The site on this Ricin B lectin domain-containing protein from Suillus poses a mixed chemical problem: loops rich in aspartate, whose charges are costly to bury, lie beside exposed methionine, valine and leucine side chains. A 76-residue minibinder has to accommodate both. All structures and changes in binding here come from computation, not measurement.

Target sequence: MSGFCGRVTNVKYYDVPLTVDDGGDEWTGIYRWDEPTQTHLMAVKNNAAADTYLAWDDDMMAGTSDREYWWNLFTTQGKMAFRVPNKPGSTEGFYTLHMEADLSIILKYQVGDPTDAQLWTVLDE

Starting binder: SPESVTMETYKALLERAIAALEEIGIPEFRGLLAEAKEKKAVVEAGIEAGGMSREAQRKVRVTLIKVAKAIRKYNQ

Modelled complex:
Amino acid sequence: MSGFCGRVTNVKYYDVPLTVDDGGDEWTGIYRWDEPTQTHLMAVKNNAAADTYLAWDDDMMAGTSDREYWWNLFTTQGKMAFRVPNKPGSTEGFYTLHMEADLSIILKYQVGDPTDAQLWTVLDE
Amino acid sequence: SPESVTMETYKALLERAIAALEEIGIPEFRGLLAEAKEKKAVVEAGIEAGGMSREAQRKVRVTLIKVAKAIRKYNQ
Repeated sequence: MSGFCGRVTNVKYYDVPLTVDDGGDEWTGIYRWDEPTQTHLMAVKNNAAADTYLAWDDDMMAGTSDREYWWNLFTTQGKMAFRVPNKPGSTEGFYTLHMEADLSIILKYQVGDPTDAQLWTVLDE
Repeated sequence: SPESVTMETYKALLERAIAALEEIGIPEFRGLLAEAKEKKAVVEAGIEAGGMSREAQRKVRVTLIKVAKAIRKYNQ
């Protein structure tokens, strides 16, 4: 996986772009291989709002940060999941960016591969 | 399975959001309740007109997200 620029949509709710707050729905994914942890990382920057990065809050909801936040990146068949390990070094359980039926976006605990509600695809322009 | 989110879906979600805010009924939610009602009117106008712009839909989603967060914090 390399970086991306544009709108991302949820695989389950396929016509709904990633939207978190008033910053707009276009994002830039910045890929990094983290050699010490042997992990694929991605920071997700809002294209419209200065110094605004996709993150999460203490309520386990999607939010933004004024500093880079590096998600554990999972990819399958051109789709992405944005994950937080349940503990350092975990490979089995992740809090994963998930769209609910009410269109709110939360971190949901997932064991195993991400569900369609937890997978995102890029709209290339 | 994949689901399409239509203007009727946005309307139903806003109706549920409004009902939840009214049931809680605290003064702190007055602004958000007014915002949700305004967005419902926008969606209703869109249904009547046969469409909504992408930007109007984004603003509806922002309002729905604000409501979900507010209710989640209230219920903690």

The binder meets the site with its N-terminal loop, part of helix 1 and a long face of helix 3. Each step mutates the working design, the best binder so far.

## Step 1: E3V

Binder E3, in the N-terminal loop, shares a backbone hydrogen bond with target K12 and rests against target Y13. E3V is predicted to be strongly deleterious, leaving no reliable binding pose. Valine retains the backbone groups, so its branched shape or lost charge may be responsible.

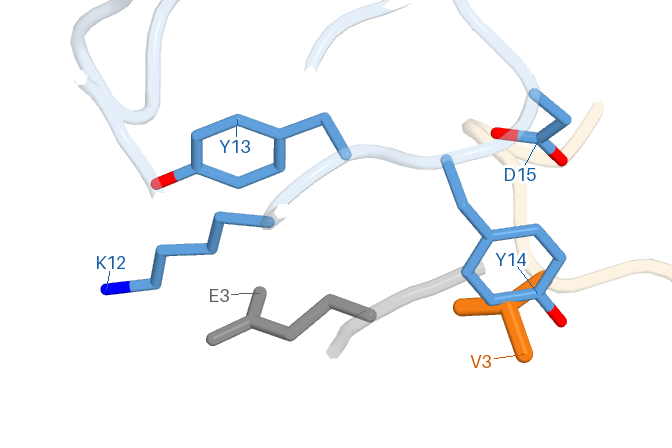
E3V laid onto the earlier pose, with the old side chain gray, the new one orange and target K12, Y13, Y14 and D15 blue. In every panel, a dashed line is a polar contact in that particular model; the text follows the consensus of the predictions, so the two can differ.

## Step 2: R58D

R58D reverses a charge on helix 3, where arginine lies against target G24 and D25. It comes out far behind in the prediction, and the binder cannot be confidently placed. The acidic loop probably repels the new carboxylate.

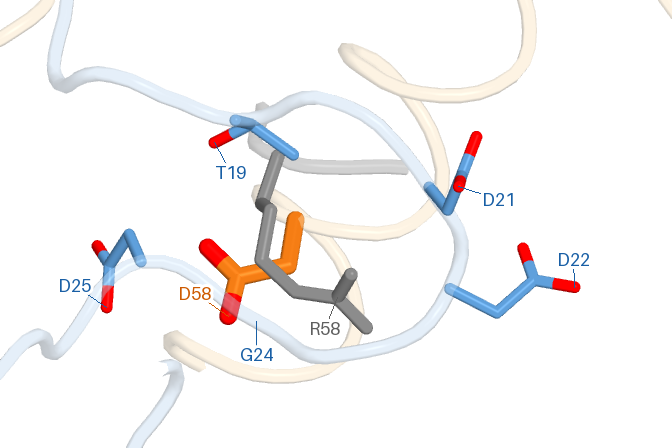
R58D beside target D21, D22, G24 and D25.

## Step 3: E23K

E23K reverses a charge on helix 1, at a position with no stable target contact. The variant is predicted to bind more tightly and becomes the working design. Lysine forms no stable contact either, so contacts do not explain the gain; a more positive binder may suit this acidic site.

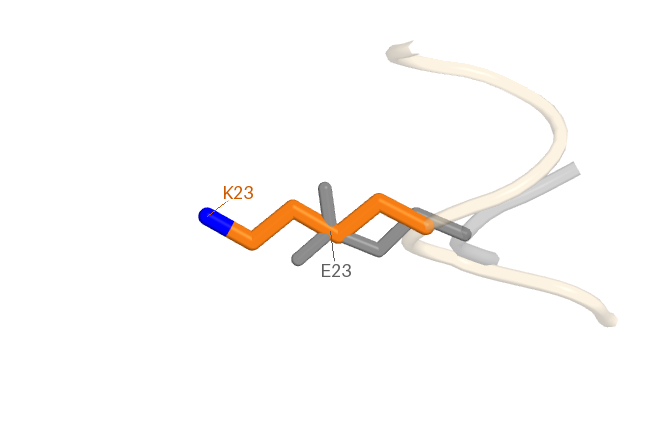
E23K, with no target residue close enough to draw.

## Step 4: K69E

On helix 3, binder K69 forms a salt bridge with target D57 and leans on target M61. K69E is far inferior by the score and yields no dependable pose. Replacing an ion pair with two neighboring acids is the likely cause.

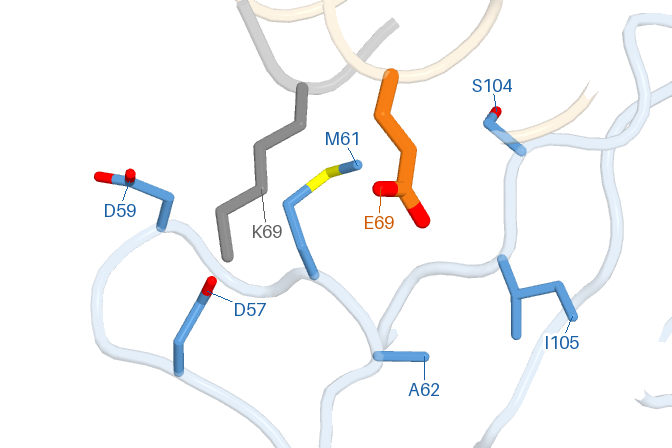
K69E near target D57, D59, M61 and A62.

## Step 5: E3I and L13F

E3I changes the loop residue that contacts target K12 and Y13, while L13F enlarges a helix 1 leucine touching target D102 and L103. The pair is predicted to bind much more weakly, with no trustworthy pose. Isoleucine branches near the backbone as valine does, which may repeat the problem of step 1, but neither mutation is isolated.

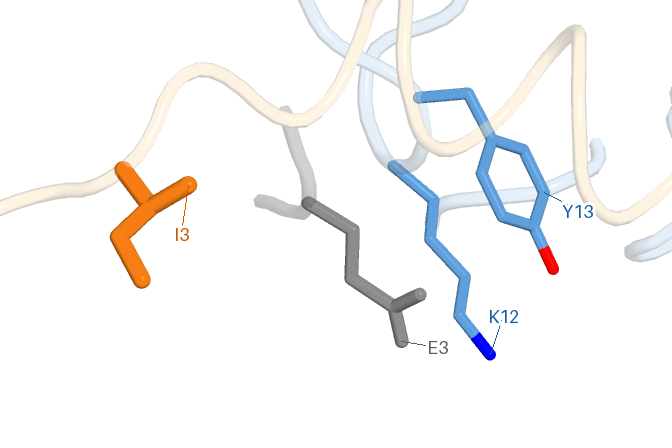
E3I laid onto the earlier pose, beside target K12 and Y13.

## Step 6: A68N

Binder A68, on helix 3, only grazes target M61, D102 and S104. A68N is predicted to be neutral and is not kept. Asparagine hydrogen-bonds to target S104, while binder R61 gains packing against target T19 and binder K69 bonds to the backbone of target A62. The cost of stripping water from polar groups may cancel these gains.

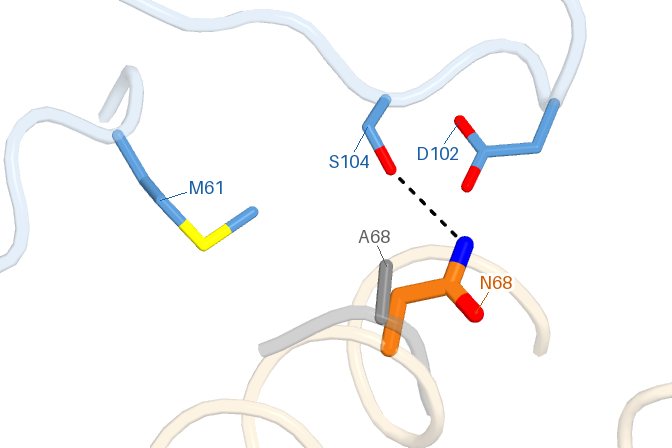
A68N among target M61, D102 and S104.

## Step 7: V5A and I65M

V5A trims a loop valine nestled against target V16 and L103, and I65M replaces a helix 3 isoleucine resting on target T19. Together they come out behind in the prediction. Methionine reaches target M61, A62, S104 and I105, and binder R61 and K69 gain the same contacts as in step 6, but alanine loses its hold. Lost hydrophobic packing may outweigh the additions, though either mutation could be responsible.

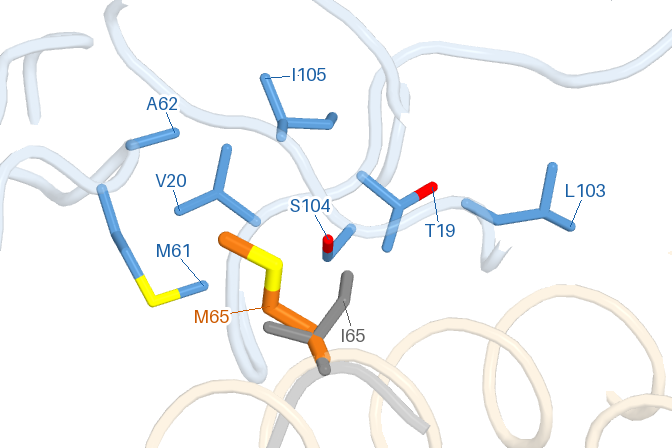
I65M with target T19, M61, A62, S104 and I105.

## Step 8: V62H

V62H puts a ring on helix 3 where valine meets target D21. The mutation is predicted to be strongly deleterious, although histidine touches both target D21 and D22. Contacts alone do not explain this; the rigid ring may fit poorly against the loop.

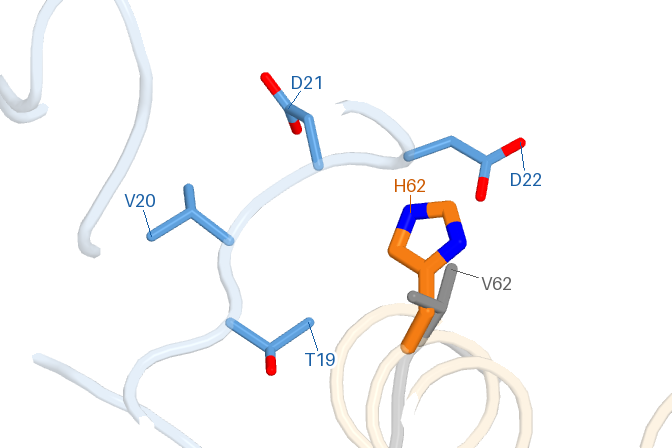
V62H beside target T19, V20, D21 and D22.

## Step 9: R30N and R61H

R30N changes a helix 2 residue without lasting target contact. R61H replaces a helix 3 arginine that touches target P17, hydrogen-bonds to target T19 and pairs with target D25. The combination is superior by the score, and both mutations join the working design.

Histidine gives up the salt bridge, settles against target T19 and L103, and hydrogen-bonds to the latter's backbone. This compact fit plausibly explains the gain, although R30N may contribute.

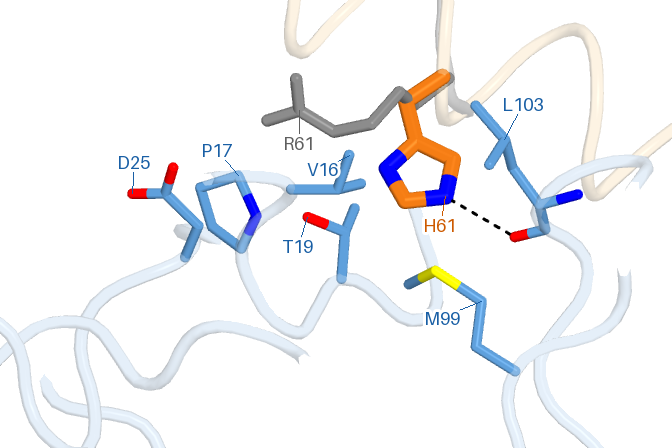
R61H among target P17, T19, D25 and L103.

## Step 10: G46A

G46A adds a methyl group to helix 2, where glycine has no regular target partner. The prediction is level, so glycine stays. Alanine finds no partner either, and any helix stabilization goes unrewarded.

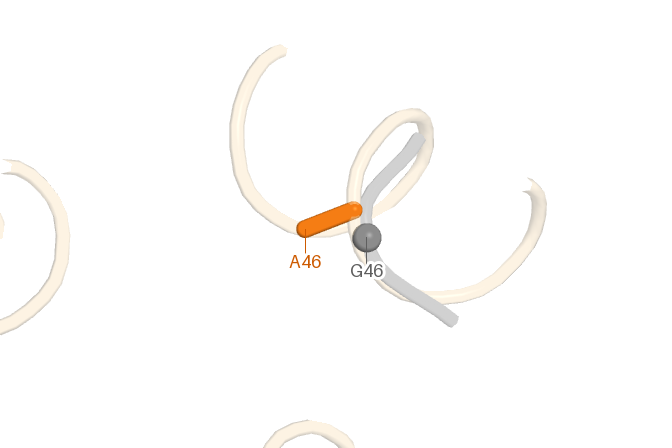
G46A, with no target residue within drawing range.

## Step 11: P2I and Y10F

P2I replaces a loop proline that now just brushes target V11 and K12, and Y10F removes the hydroxyl from a helix 1 tyrosine lying on target L103. This variant is predicted to bind more weakly. Isoleucine makes no stable contact, phenylalanine keeps the existing one, and binder R58 and H61 pick up target G24 and V16, respectively. Losing either proline's rigidity or the hydroxyl could matter; the contacts do not decide.

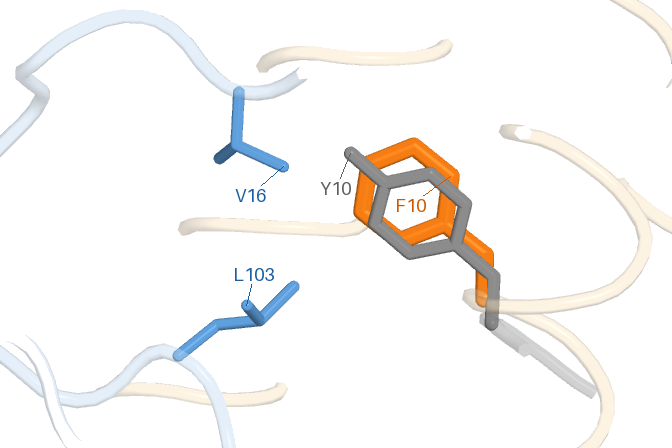
Y10F near target V16 and L103.

## Step 12: G51S

Binder G51 sits in the loop before helix 3, without sustained target contact. G51S is predicted to be neutral and is set aside. Serine also stays off the target, which probably explains the tolerance.

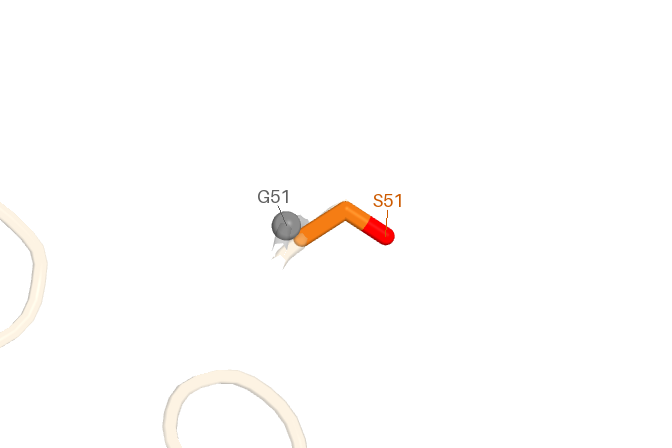
G51S, with no target residue near enough to show.

## Step 13: V62K

V62K substitutes lysine for the helix 3 valine against target D21. It comes out even in the prediction, and valine remains. Lysine lies along target T19 and hydrogen-bonds to the backbone of target D21 and G23. Binder E3 also gains a salt bridge with target K12, and binder H61 a hydrogen bond with target T19. Flexibility may let lysine fit where histidine struggles, while the cost of ordering it offsets the new bonds.

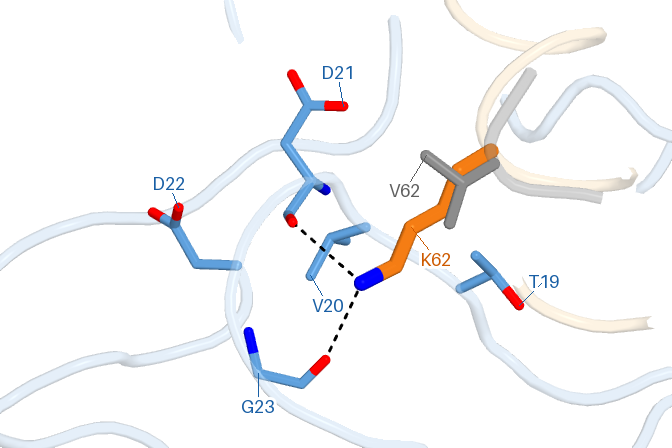
V62K beside target T19, D21, D22 and G23.

## Step 14: R72E

Late in helix 3, binder R72 hydrogen-bonds to the backbone of target D59 and covers target M61. R72E falls far behind in the prediction, with no credible pose. Glutamate cannot donate that hydrogen bond, and the nearby aspartate probably repels it.

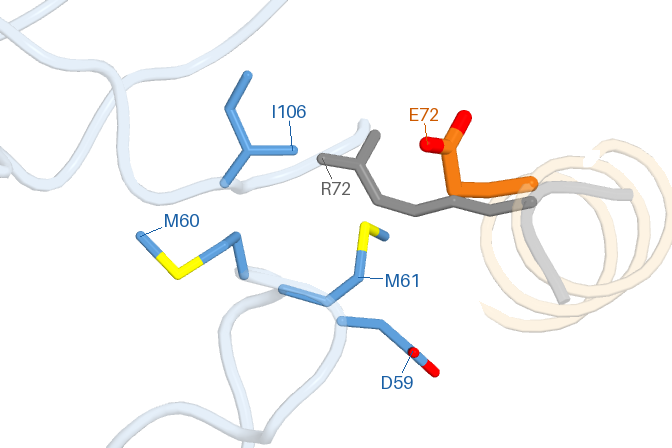
R72E near target D59, M60, M61 and I106.

## Step 15: L13F and R72N

L13F alters the helix 1 contact with target D102 and L103, while R72N shortens the helix 3 residue reaching target D59 and M61. Predicted binding is much weaker, and the pose becomes uncertain. Asparagine may lack the necessary reach and charge, or phenylalanine may crowd its neighbors. L13F appears in two large losses, but never alone.

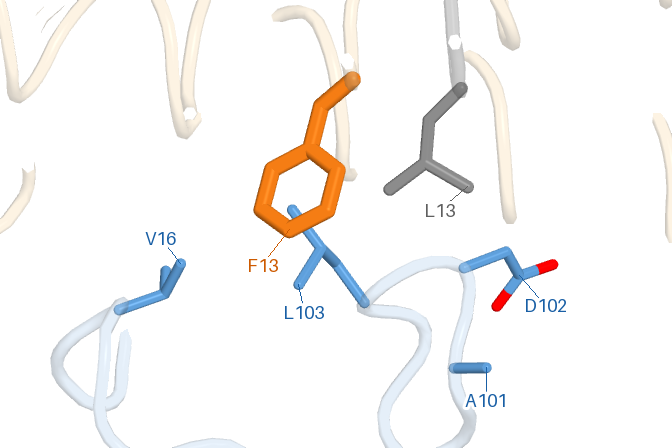
L13F with target V16, A101, D102 and L103.

## Step 16: S4P

In the N-terminal loop, binder S4 now only skims target Y14. S4P is predicted to be beneficial and enters the working design. Proline has no stable target contact, though binder H61 gains one with target V16. By restricting the backbone, proline may hold neighboring binder E3 and V5 in their binding arrangement.

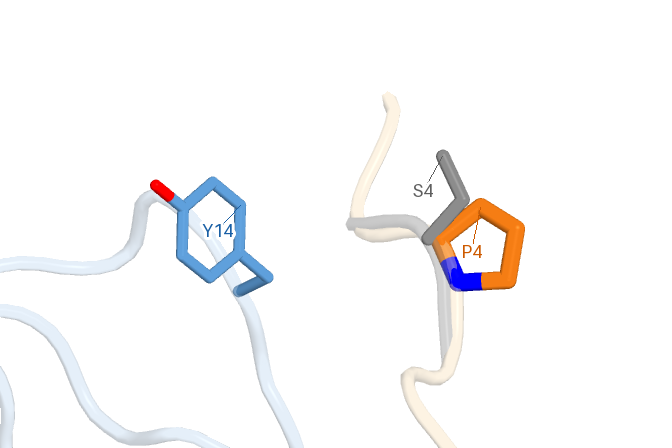
S4P near target Y14.

## Step 17: K69Y

K69Y places an uncharged ring on helix 3, where lysine pairs with target D57 and touches target M61. The variant is far inferior by the score. Tyrosine keeps the methionine contact and hydrogen-bonds to the backbone of target A62, but the salt bridge is gone. Taken with K69E, this suggests that the positive charge itself matters.

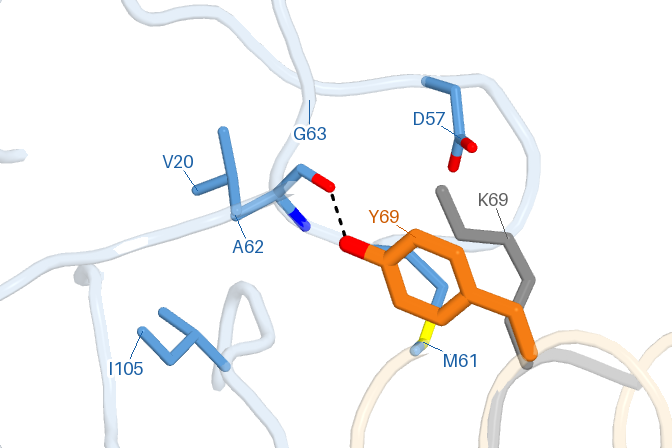
K69Y among target D57, M61, A62 and I105.

## Step 18: P2Y

Binder P2 makes glancing contact from its loop with target V11, K12 and Y14. P2Y leaves predicted binding about unchanged and is not adopted. Tyrosine rests against target Y14, perhaps gaining only enough to compensate for a looser backbone.

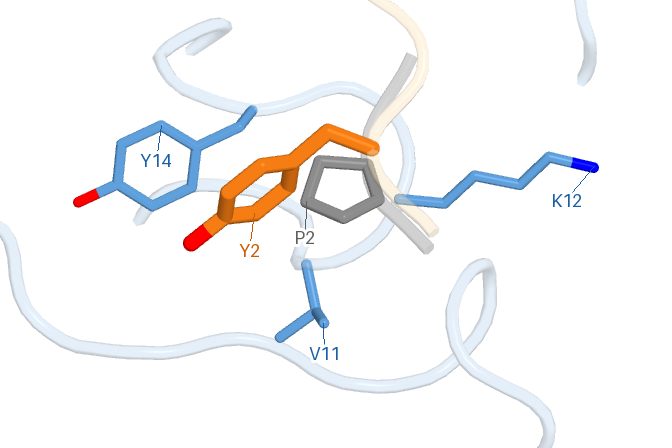
P2Y beside target V11, K12 and Y14.

## The resulting design

The best design carries S4P, E23K, R30N and R61H. It comes out far ahead of the start in the prediction, with a confidently modelled interface.

Final binder: SPEPVTMETYKALLERAIAALEKIGIPEFNGLLAEAKEKKAVVEAGIEAGGMSREAQRKVHVTLIKVAKAIRKYNQ

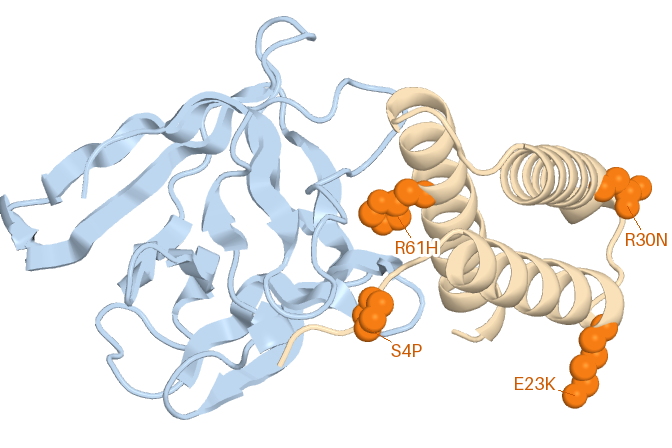
The final complex, with the target pale blue, the binder pale orange and side chains that differ from the start as orange spheres.

## What this target wants

The predictions favor positive side chains along binder helix 3: R58 beside target D25, K69 paired with target D57, and R72 reaching target D59. Acids at any of these positions are strongly disfavored, as is tyrosine at 69. Between them, the favored design sets compact H61 against target V16, T19 and L103, and hydrophobic I65 against target T19. Binder position 62 accepts valine or flexible lysine, but histidine fares badly.

Binder V5, Y10 and L13 supply hydrophobic cover for target L103 and seem best retained, although the evidence comes only from paired mutations. In the binder's N-terminal loop, the predictions favor glutamate over a branched hydrophobic residue at position 3, and proline at 4. Away from the interface, they prefer lysine to glutamate at binder position 23. Extra hydrogen bonds alone bring no predicted advantage, so they are a poor reason to give up matched charges or existing hydrophobic packing.